Researcher: How does a binder grip a surface where greasy side chains lie among charged ones, covering the hydrocarbon without stranding a charge away from water? The target here is the toxin CcdB from Nevskiaceae, and the binder is a nanobody.

The target sequence is MQFTVYRNLRRSQQDVPYLLDVQSDLLDIGTRMVVPLVAAARFPDHLRRLNPSFTVEDQCVIASTADLAAVISSDLSEPVTSLSAAQHDIRAALEFLLTGIDL

The starting nanobody is QVQLVESGGGLVQAGGSLRLSCAASESTSIGATMGWFRQAPGPEREFVATIKLLTGSTYYRNSVKGRFTISRDNAKNTVYLQMNNMKPEDTAVYYCAAGFPTRVTEAEEWDYWGQGTQVTVSS

The predicted pose of the binder on its target:
Amino acid sequence: MQFTVYRNLRRSQQDVPYLLDVQSDLLDIGTRMVVPLVAAARFPDHLRRLNPSFTVEDQCVIASTADLAAVISSDLSEPVTSLSAAQHDIRAALEFLLTGIDL
Amino acid sequence: QVQLVESGGGLVQAGGSLRLSCAASESTSIGATMGWFRQAPGPEREFVATIKLLTGSTYYRNSVKGRFTISRDNAKNTVYLQMNNMKPEDTAVYYCAAGFPTRVTEAEEWDYWGQGTQVTVSS
């Protein structure tokens, strides 16, 4: 589901605790485009427009937008919360990634 | 299930060139980043090179800069390591890795690994 935060169950989970689903819910194609949410201590030098910050389970995380990647939908098995209330920041980061234009 | 398969290893004389390939079994779930590590006799895998699959941004161990080039072919789910001007100290088992690393030089940050391919540089 778009803007749902899923727990990262991979070995990288210590530094990348979550994966953020950014794909439209209108596209049911067996995969989801995700942005890794990185523990803030592991991402100290970031562009705020490209790498917005959020709080998930009382932990500050940074969206590593340039690491956008596809995962199989079934790999997203543990939903944690939704960032739909912050979708403007997420959409702005993706737009900046793709166009270089700050809107 | 993601599998990484290295190929292209072998014997080469010092000053020669060799190209390694790493094919991923799937385009999805491999993560945002692929890279190469190597292990000479000893316990540690040594970082060699990495590439971000979306942007093509690369990063190299200092001792291989200017000699090694990492590249990608996203249509084939494959990354390459072009090794030029090879030296005896480049002799190692080379491993392909993939995932979402934040500290790319730390082997424990990588989610998936290949079985390795032997590269031997004779003097």

Modeller: Every structure and binding change here is a computational prediction, not an observation. Numbering runs sequentially along each chain, without an antibody scheme. The starting design, our first baseline, has no reliably predicted pose.

Researcher: What is your best estimate for T102->V in the binder's CDR3: does it strengthen, weaken or preserve binding?

Modeller: It strengthens binding greatly, by this estimate. A defined pose emerges, with V102 against the target's D15 and V38. Valine replaces threonine's hydroxyl with a methyl, which probably suits the nonpolar V38 better. This variant becomes the baseline.

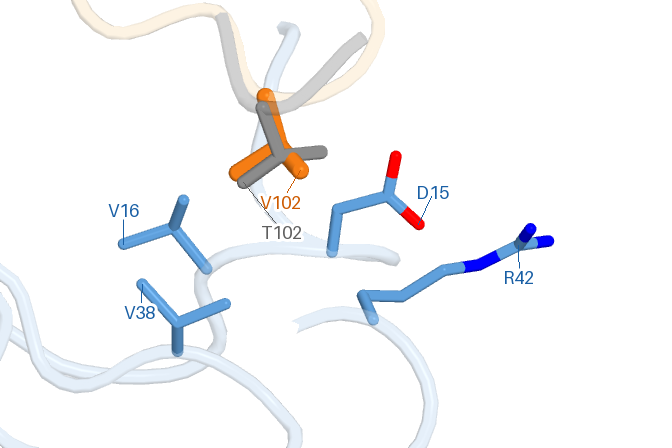
T102->V near target D15, V16, V38 and R42, with the old side chain gray, the new one orange and target residues blue. The close-ups each come from a single predicted structure, whose polar contacts are dashed; a bond that most other predictions lack is treated as absent in the text.

Researcher: What is your verdict on T33->S in CDR1 with V102->T: help, hindrance or neither?

Modeller: A large predicted hindrance, so the baseline stays. T33 only grazes the target's D67, while V102 rests on its D15 and V38. The pose becomes uncertain again. Restoring threonine at 102 is the likely cause, though T33->S may contribute.

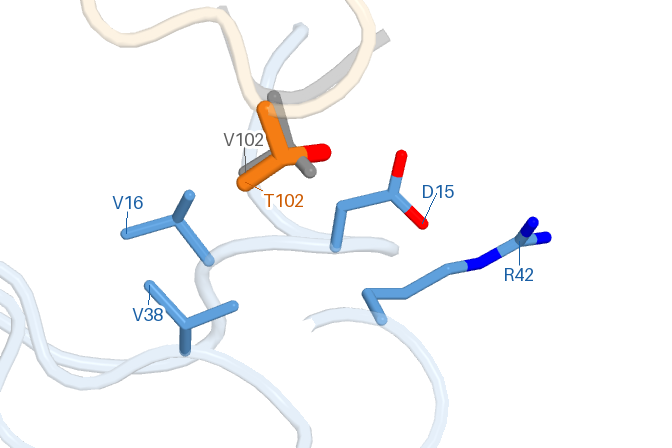
V102->T beside target D15, V16, V38 and R42.

Researcher: Does A32->R in CDR1, with E109->N in CDR3, strengthen the binder's hold?

Modeller: No, predicted binding gets much weaker, and neither is kept. In the baseline, A32 lies against the target's D67, and E109 sits near its like-charged D15. Both substitutions look electrostatically sensible, yet no dependable pose remains. Arginine may be too bulky, but the pair cannot be separated.

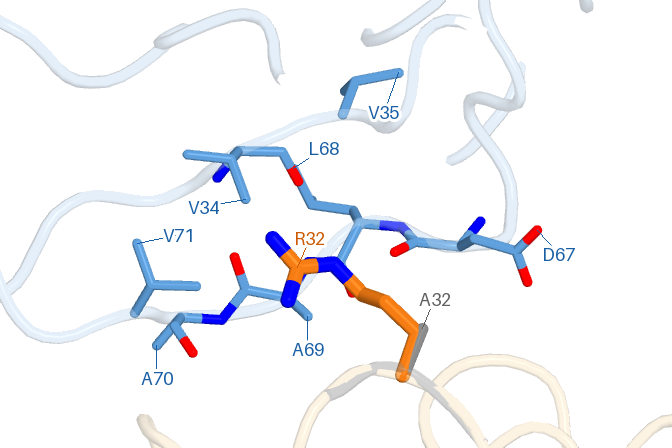
A32->R laid onto the baseline pose, near target V34, D67, A69 and V71.

Researcher: Would you tag the CDR3 variant Y112->Q as better, worse or a tie?

Modeller: Far worse in the prediction, so tyrosine stays. Y112 merely brushes the target's R10, yet with glutamine the binder has no clear placement. So light a contact does not explain the loss.

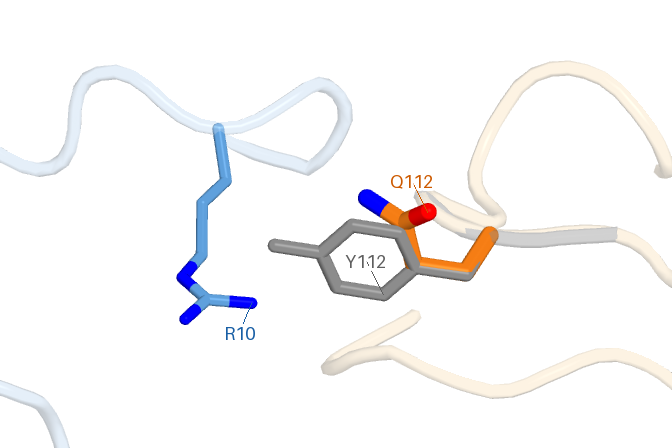
Y112->Q laid onto the baseline pose, beside target R10.

Researcher: Is the F100->T variant, also in CDR3, expected to keep, gain or lose binding?

Modeller: It is likely to lose a great deal, and is dropped. F100 nestles among the target's R10, P36, A69 and V71, and its backbone hydrogen-bonds to the target's S12. Threonine gives no settled pose, presumably being too small and polar to replace the ring.

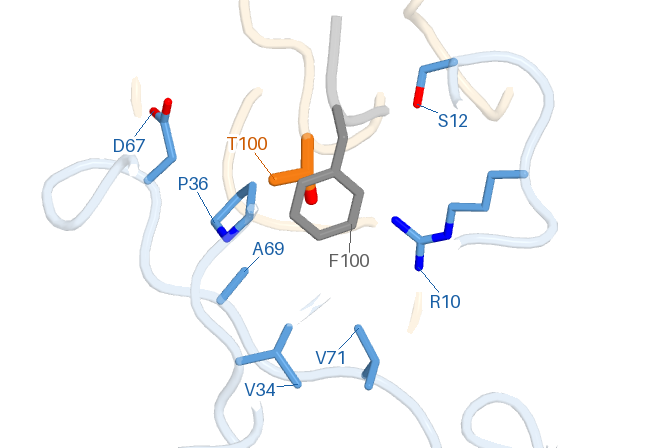
F100->T among target R10, S12, P36, A69 and V71.

Researcher: What do you estimate for F100->Y together with V102->Q?

Modeller: Much weaker binding, by this estimate, so the baseline stands. F100's contacts around the target's P36 and V102's around its V38 give way to an uncertain pose. Both substitutions bring polar groups to largely nonpolar contacts, and either could be responsible.

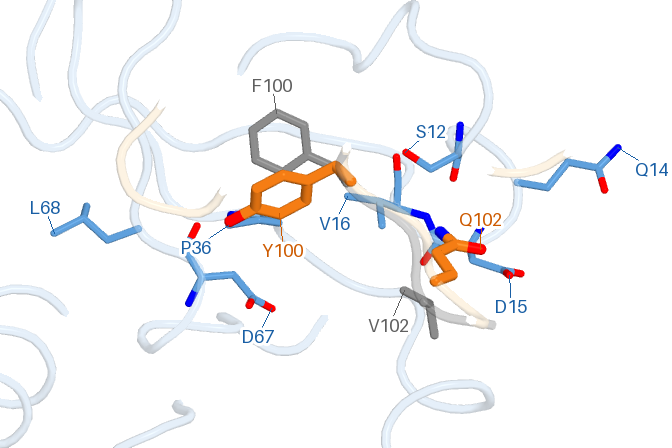
F100->Y and V102->Q laid onto the baseline pose, near target S12, D15, V16 and P36.

Researcher: Is E109->A a help, a hindrance or neither?

Modeller: A large predicted help, and the new baseline. Glutamate holds a negative charge near the target's D15, whereas alanine just skims D15 and neighbouring S12, probably relieving repulsion. The earlier asparagine also removes that charge, but A32->R may mask any benefit.

The binder's F100 now reaches target L19, and its D111 hydrogen-bonds to the side chain and backbone of target S12. In exchange, the backbone bonds from binder S29 to target R10 and binder F100 to target S12 disappear, as does binder T55's contact with target A66.

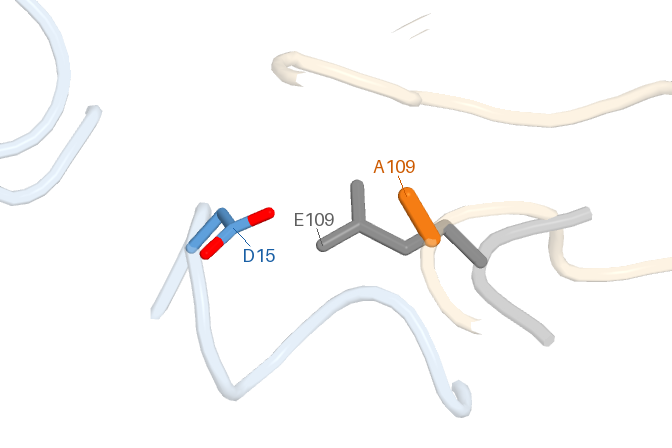
E109->A beside target D15.

Researcher: Do R103->K and D111->S, both in CDR3, tighten the hold?

Modeller: No, predicted binding gets far weaker, and both are discarded. R103 forms a salt bridge with the target's D15 and leans on its R42 despite their like charges. D111 hydrogen-bonds to the target's R11 backbone and S12. The variant has no trustworthy pose. Lysine keeps the charge but lacks arginine's flat head, and serine is shorter and neutral, so either change might undo these contacts.

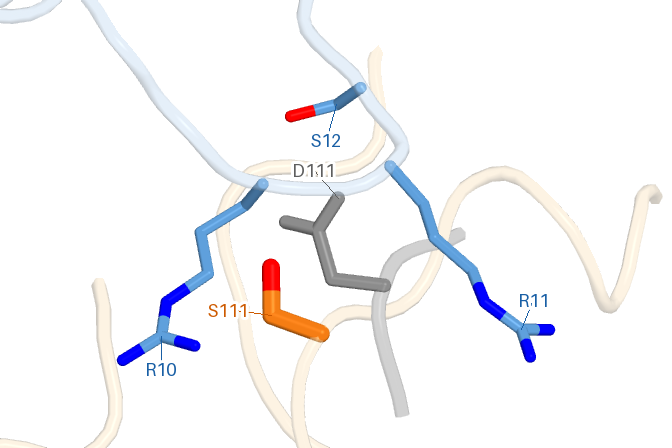
D111->S beside target R10, R11 and S12.

Researcher: How would you tag F100->D: better, worse or a tie?

Modeller: Far worse, as modelled, so phenylalanine remains. Its ring touches the target's R10, L19, P36, A69 and V71, while aspartate leaves the pose unresolved. Even with R10 nearby, burying a carboxylate among those hydrocarbons is probably costly.

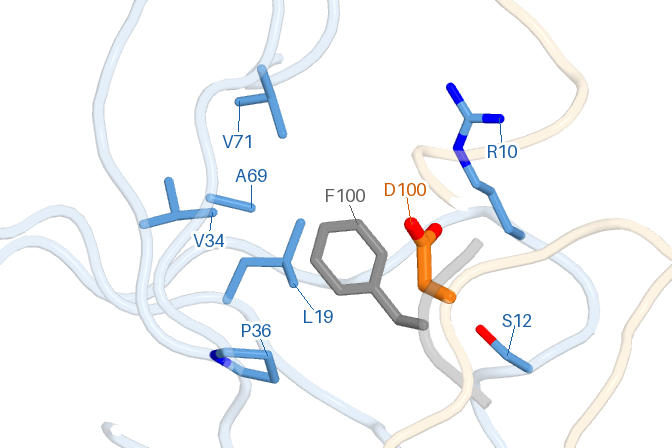
F100->D among target R10, L19, P36, A69 and V71.

Researcher: Should the CDR1 variant G31->Y keep, gain or lose binding?

Modeller: It is likely to lose heavily, and the baseline is unchanged. G31 just grazes the target's A69, and tyrosine yields no convincing pose. There may be no room for a ring, or the loop may need glycine's flexibility.

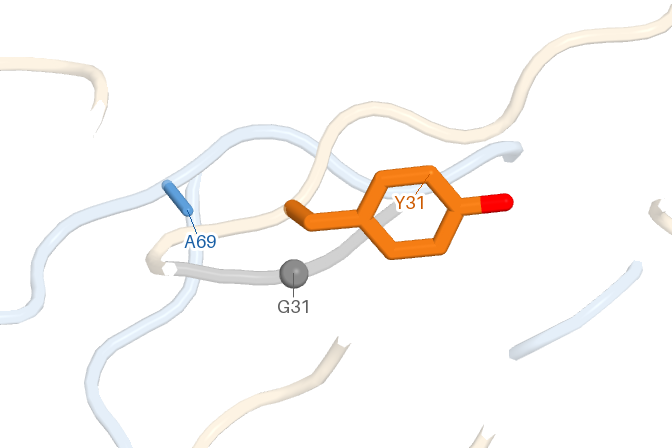
G31->Y beside target A69.

Researcher: Does V102->Y with R103->D strengthen, weaken or preserve binding?

Modeller: It weakens binding sharply, by this estimate, and is set aside. Y102 retains valine's contacts with the target's V38 and R42 but loses its D15. D103 has no lasting target contact, so arginine's salt bridge to D15 is gone. That charge reversal is a plausible cause, though tyrosine may share the blame.

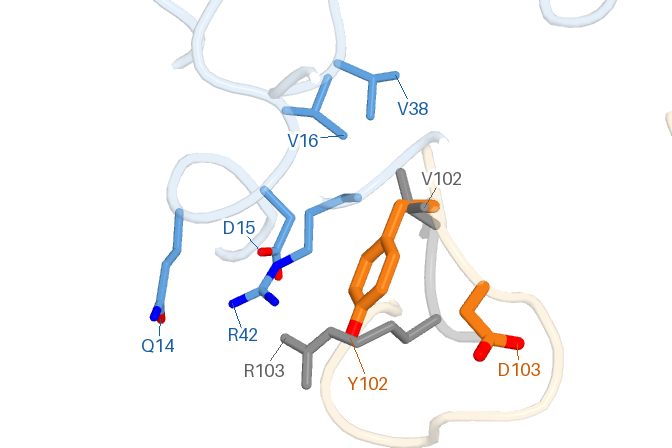
V102->Y and R103->D near target D15, V38 and R42.

Researcher: What is your verdict on T28->S in CDR1 with P101->V in CDR3?

Modeller: A help in the prediction, and both enter the baseline. T28 presses on the target's T31, whereas the smaller serine lightly touches its T31, A70, V71 and I72. Neither proline nor valine at 101 contacts the target consistently. The binder's S29 stops packing against target I72, but its F100 adds target V16 and V34 and recovers the backbone bond to target S12. Removing proline may let the ring settle better, though neither substitution can be credited alone.

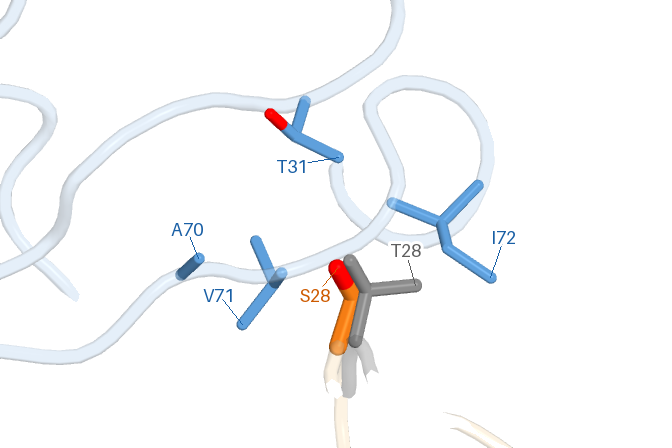
T28->S near target T31, A70, V71 and I72.

Researcher: Does F100->V strengthen the hold?

Modeller: No, predicted binding falls steeply, so F100 stays. The ring spans a pocket lined by the target's R10, V16, L19, V34, P36, A69 and V71, and with valine no firm pose emerges. Being nonpolar seems insufficient without the size to fill it.

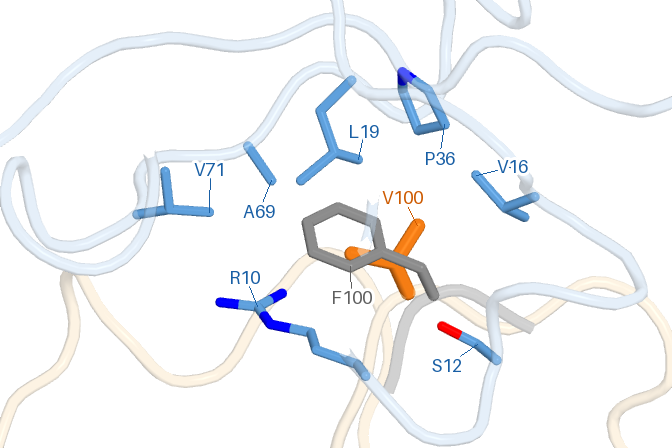
F100->V among target V16, L19, P36, A69 and V71.

Researcher: Is F100->H better, worse or a tie?

Modeller: Far worse, as computed, and not adopted. Histidine hydrogen-bonds to the target's R10 and touches its R10 and L19, but gives up the rest of the pocket and the bond to its S12. The binder's S29 and Y112 also gain contacts with R10. These apparently cannot repay the lost nonpolar packing.

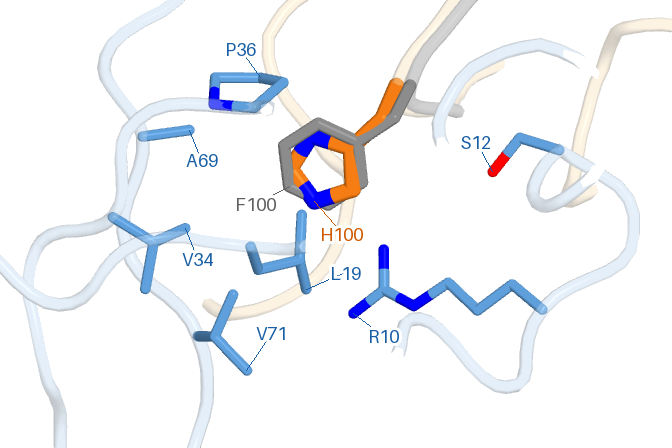
F100->H among target R10, L19, V34, P36 and V71.

Researcher: Is A32->S with F100->Y expected to keep, gain or lose binding?

Modeller: It is likely to lose binding, though less drastically, and the baseline holds. S32 lies against the target's D67 just as alanine does. Y100 keeps the target's R10, V16, L19 and P36 but loses its V34, A69 and V71 and the bond to S12. Tyrosine's hydroxyl may hinder seating, although a cost from serine cannot be excluded.

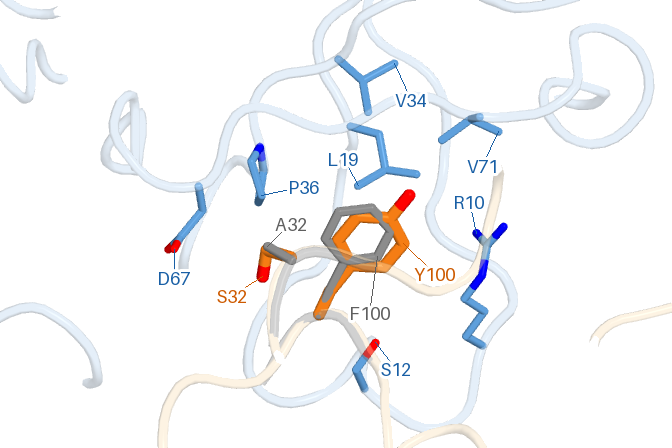
F100->Y and A32->S near target R10, L19, V34, P36 and D67.

Researcher: What is your estimate for S29->R in CDR1 with K52->S in CDR2?

Modeller: Much weaker binding, by this estimate, so neither is retained. S29 hydrogen-bonds to the target's D75 and to the backbone of its A70 and I72. Arginine trades these for a salt bridge to D75, packing against I72 and a backbone bond to target R10. K52's salt bridge to target D67 becomes a faint serine contact with target A66.

The binder shifts position. Its L54 meets target L68 and its V101 meets target P36 and V38, but F100 loses target S12, V16 and V34. The new contacts seem a poor exchange, whichever substitution drives the shift.

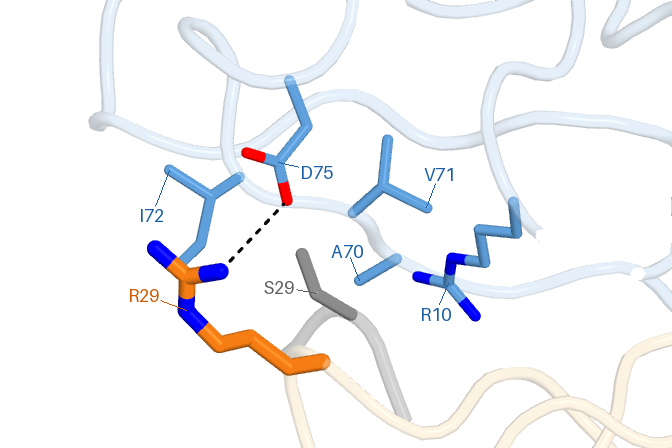
S29->R near target R10, A70, I72 and D75.

Researcher: Which design comes out best overall?

Modeller: The one carrying T28->S, P101->V, T102->V and E109->A. It has a confidently modelled interface and is predicted to bind far better than the start.

Its sequence is QVQLVESGGGLVQAGGSLRLSCAASESSSIGATMGWFRQAPGPEREFVATIKLLTGSTYYRNSVKGRFTISRDNAKNTVYLQMNNMKPEDTAVYYCAAGFVVRVTEAEAWDYWGQGTQVTVSS

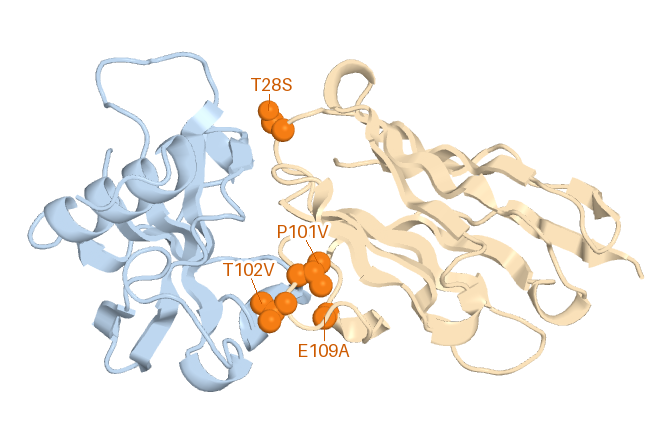
The final complex, with the target pale blue, the binder pale orange and side chains that differ from the start as orange spheres.

Researcher: What does this target want from a binder?

Modeller: The predictions favor a large nonpolar ring at binder position 100, with phenylalanine filling the pocket around target L19, P36 and V71. They also favor compact, nonpolar valine at 102 against target V38, and small, neutral alanine at 109 near target D15.

Around that core, the best design uses salt bridges from binder R103 to target D15 and binder K52 to target D67. Hydrogen bonds join binder S29 to target A70, I72 and D75, binder D111 to target R11 and S12, and binder Y112 to target R10. Except for Y112, these binder residues change only in paired substitutions, so their individual worth is less certain.

The predictions argue against small or polar side chains at 100, negative charge facing target D15, glutamine at 112, and bulk at 31 and possibly 32.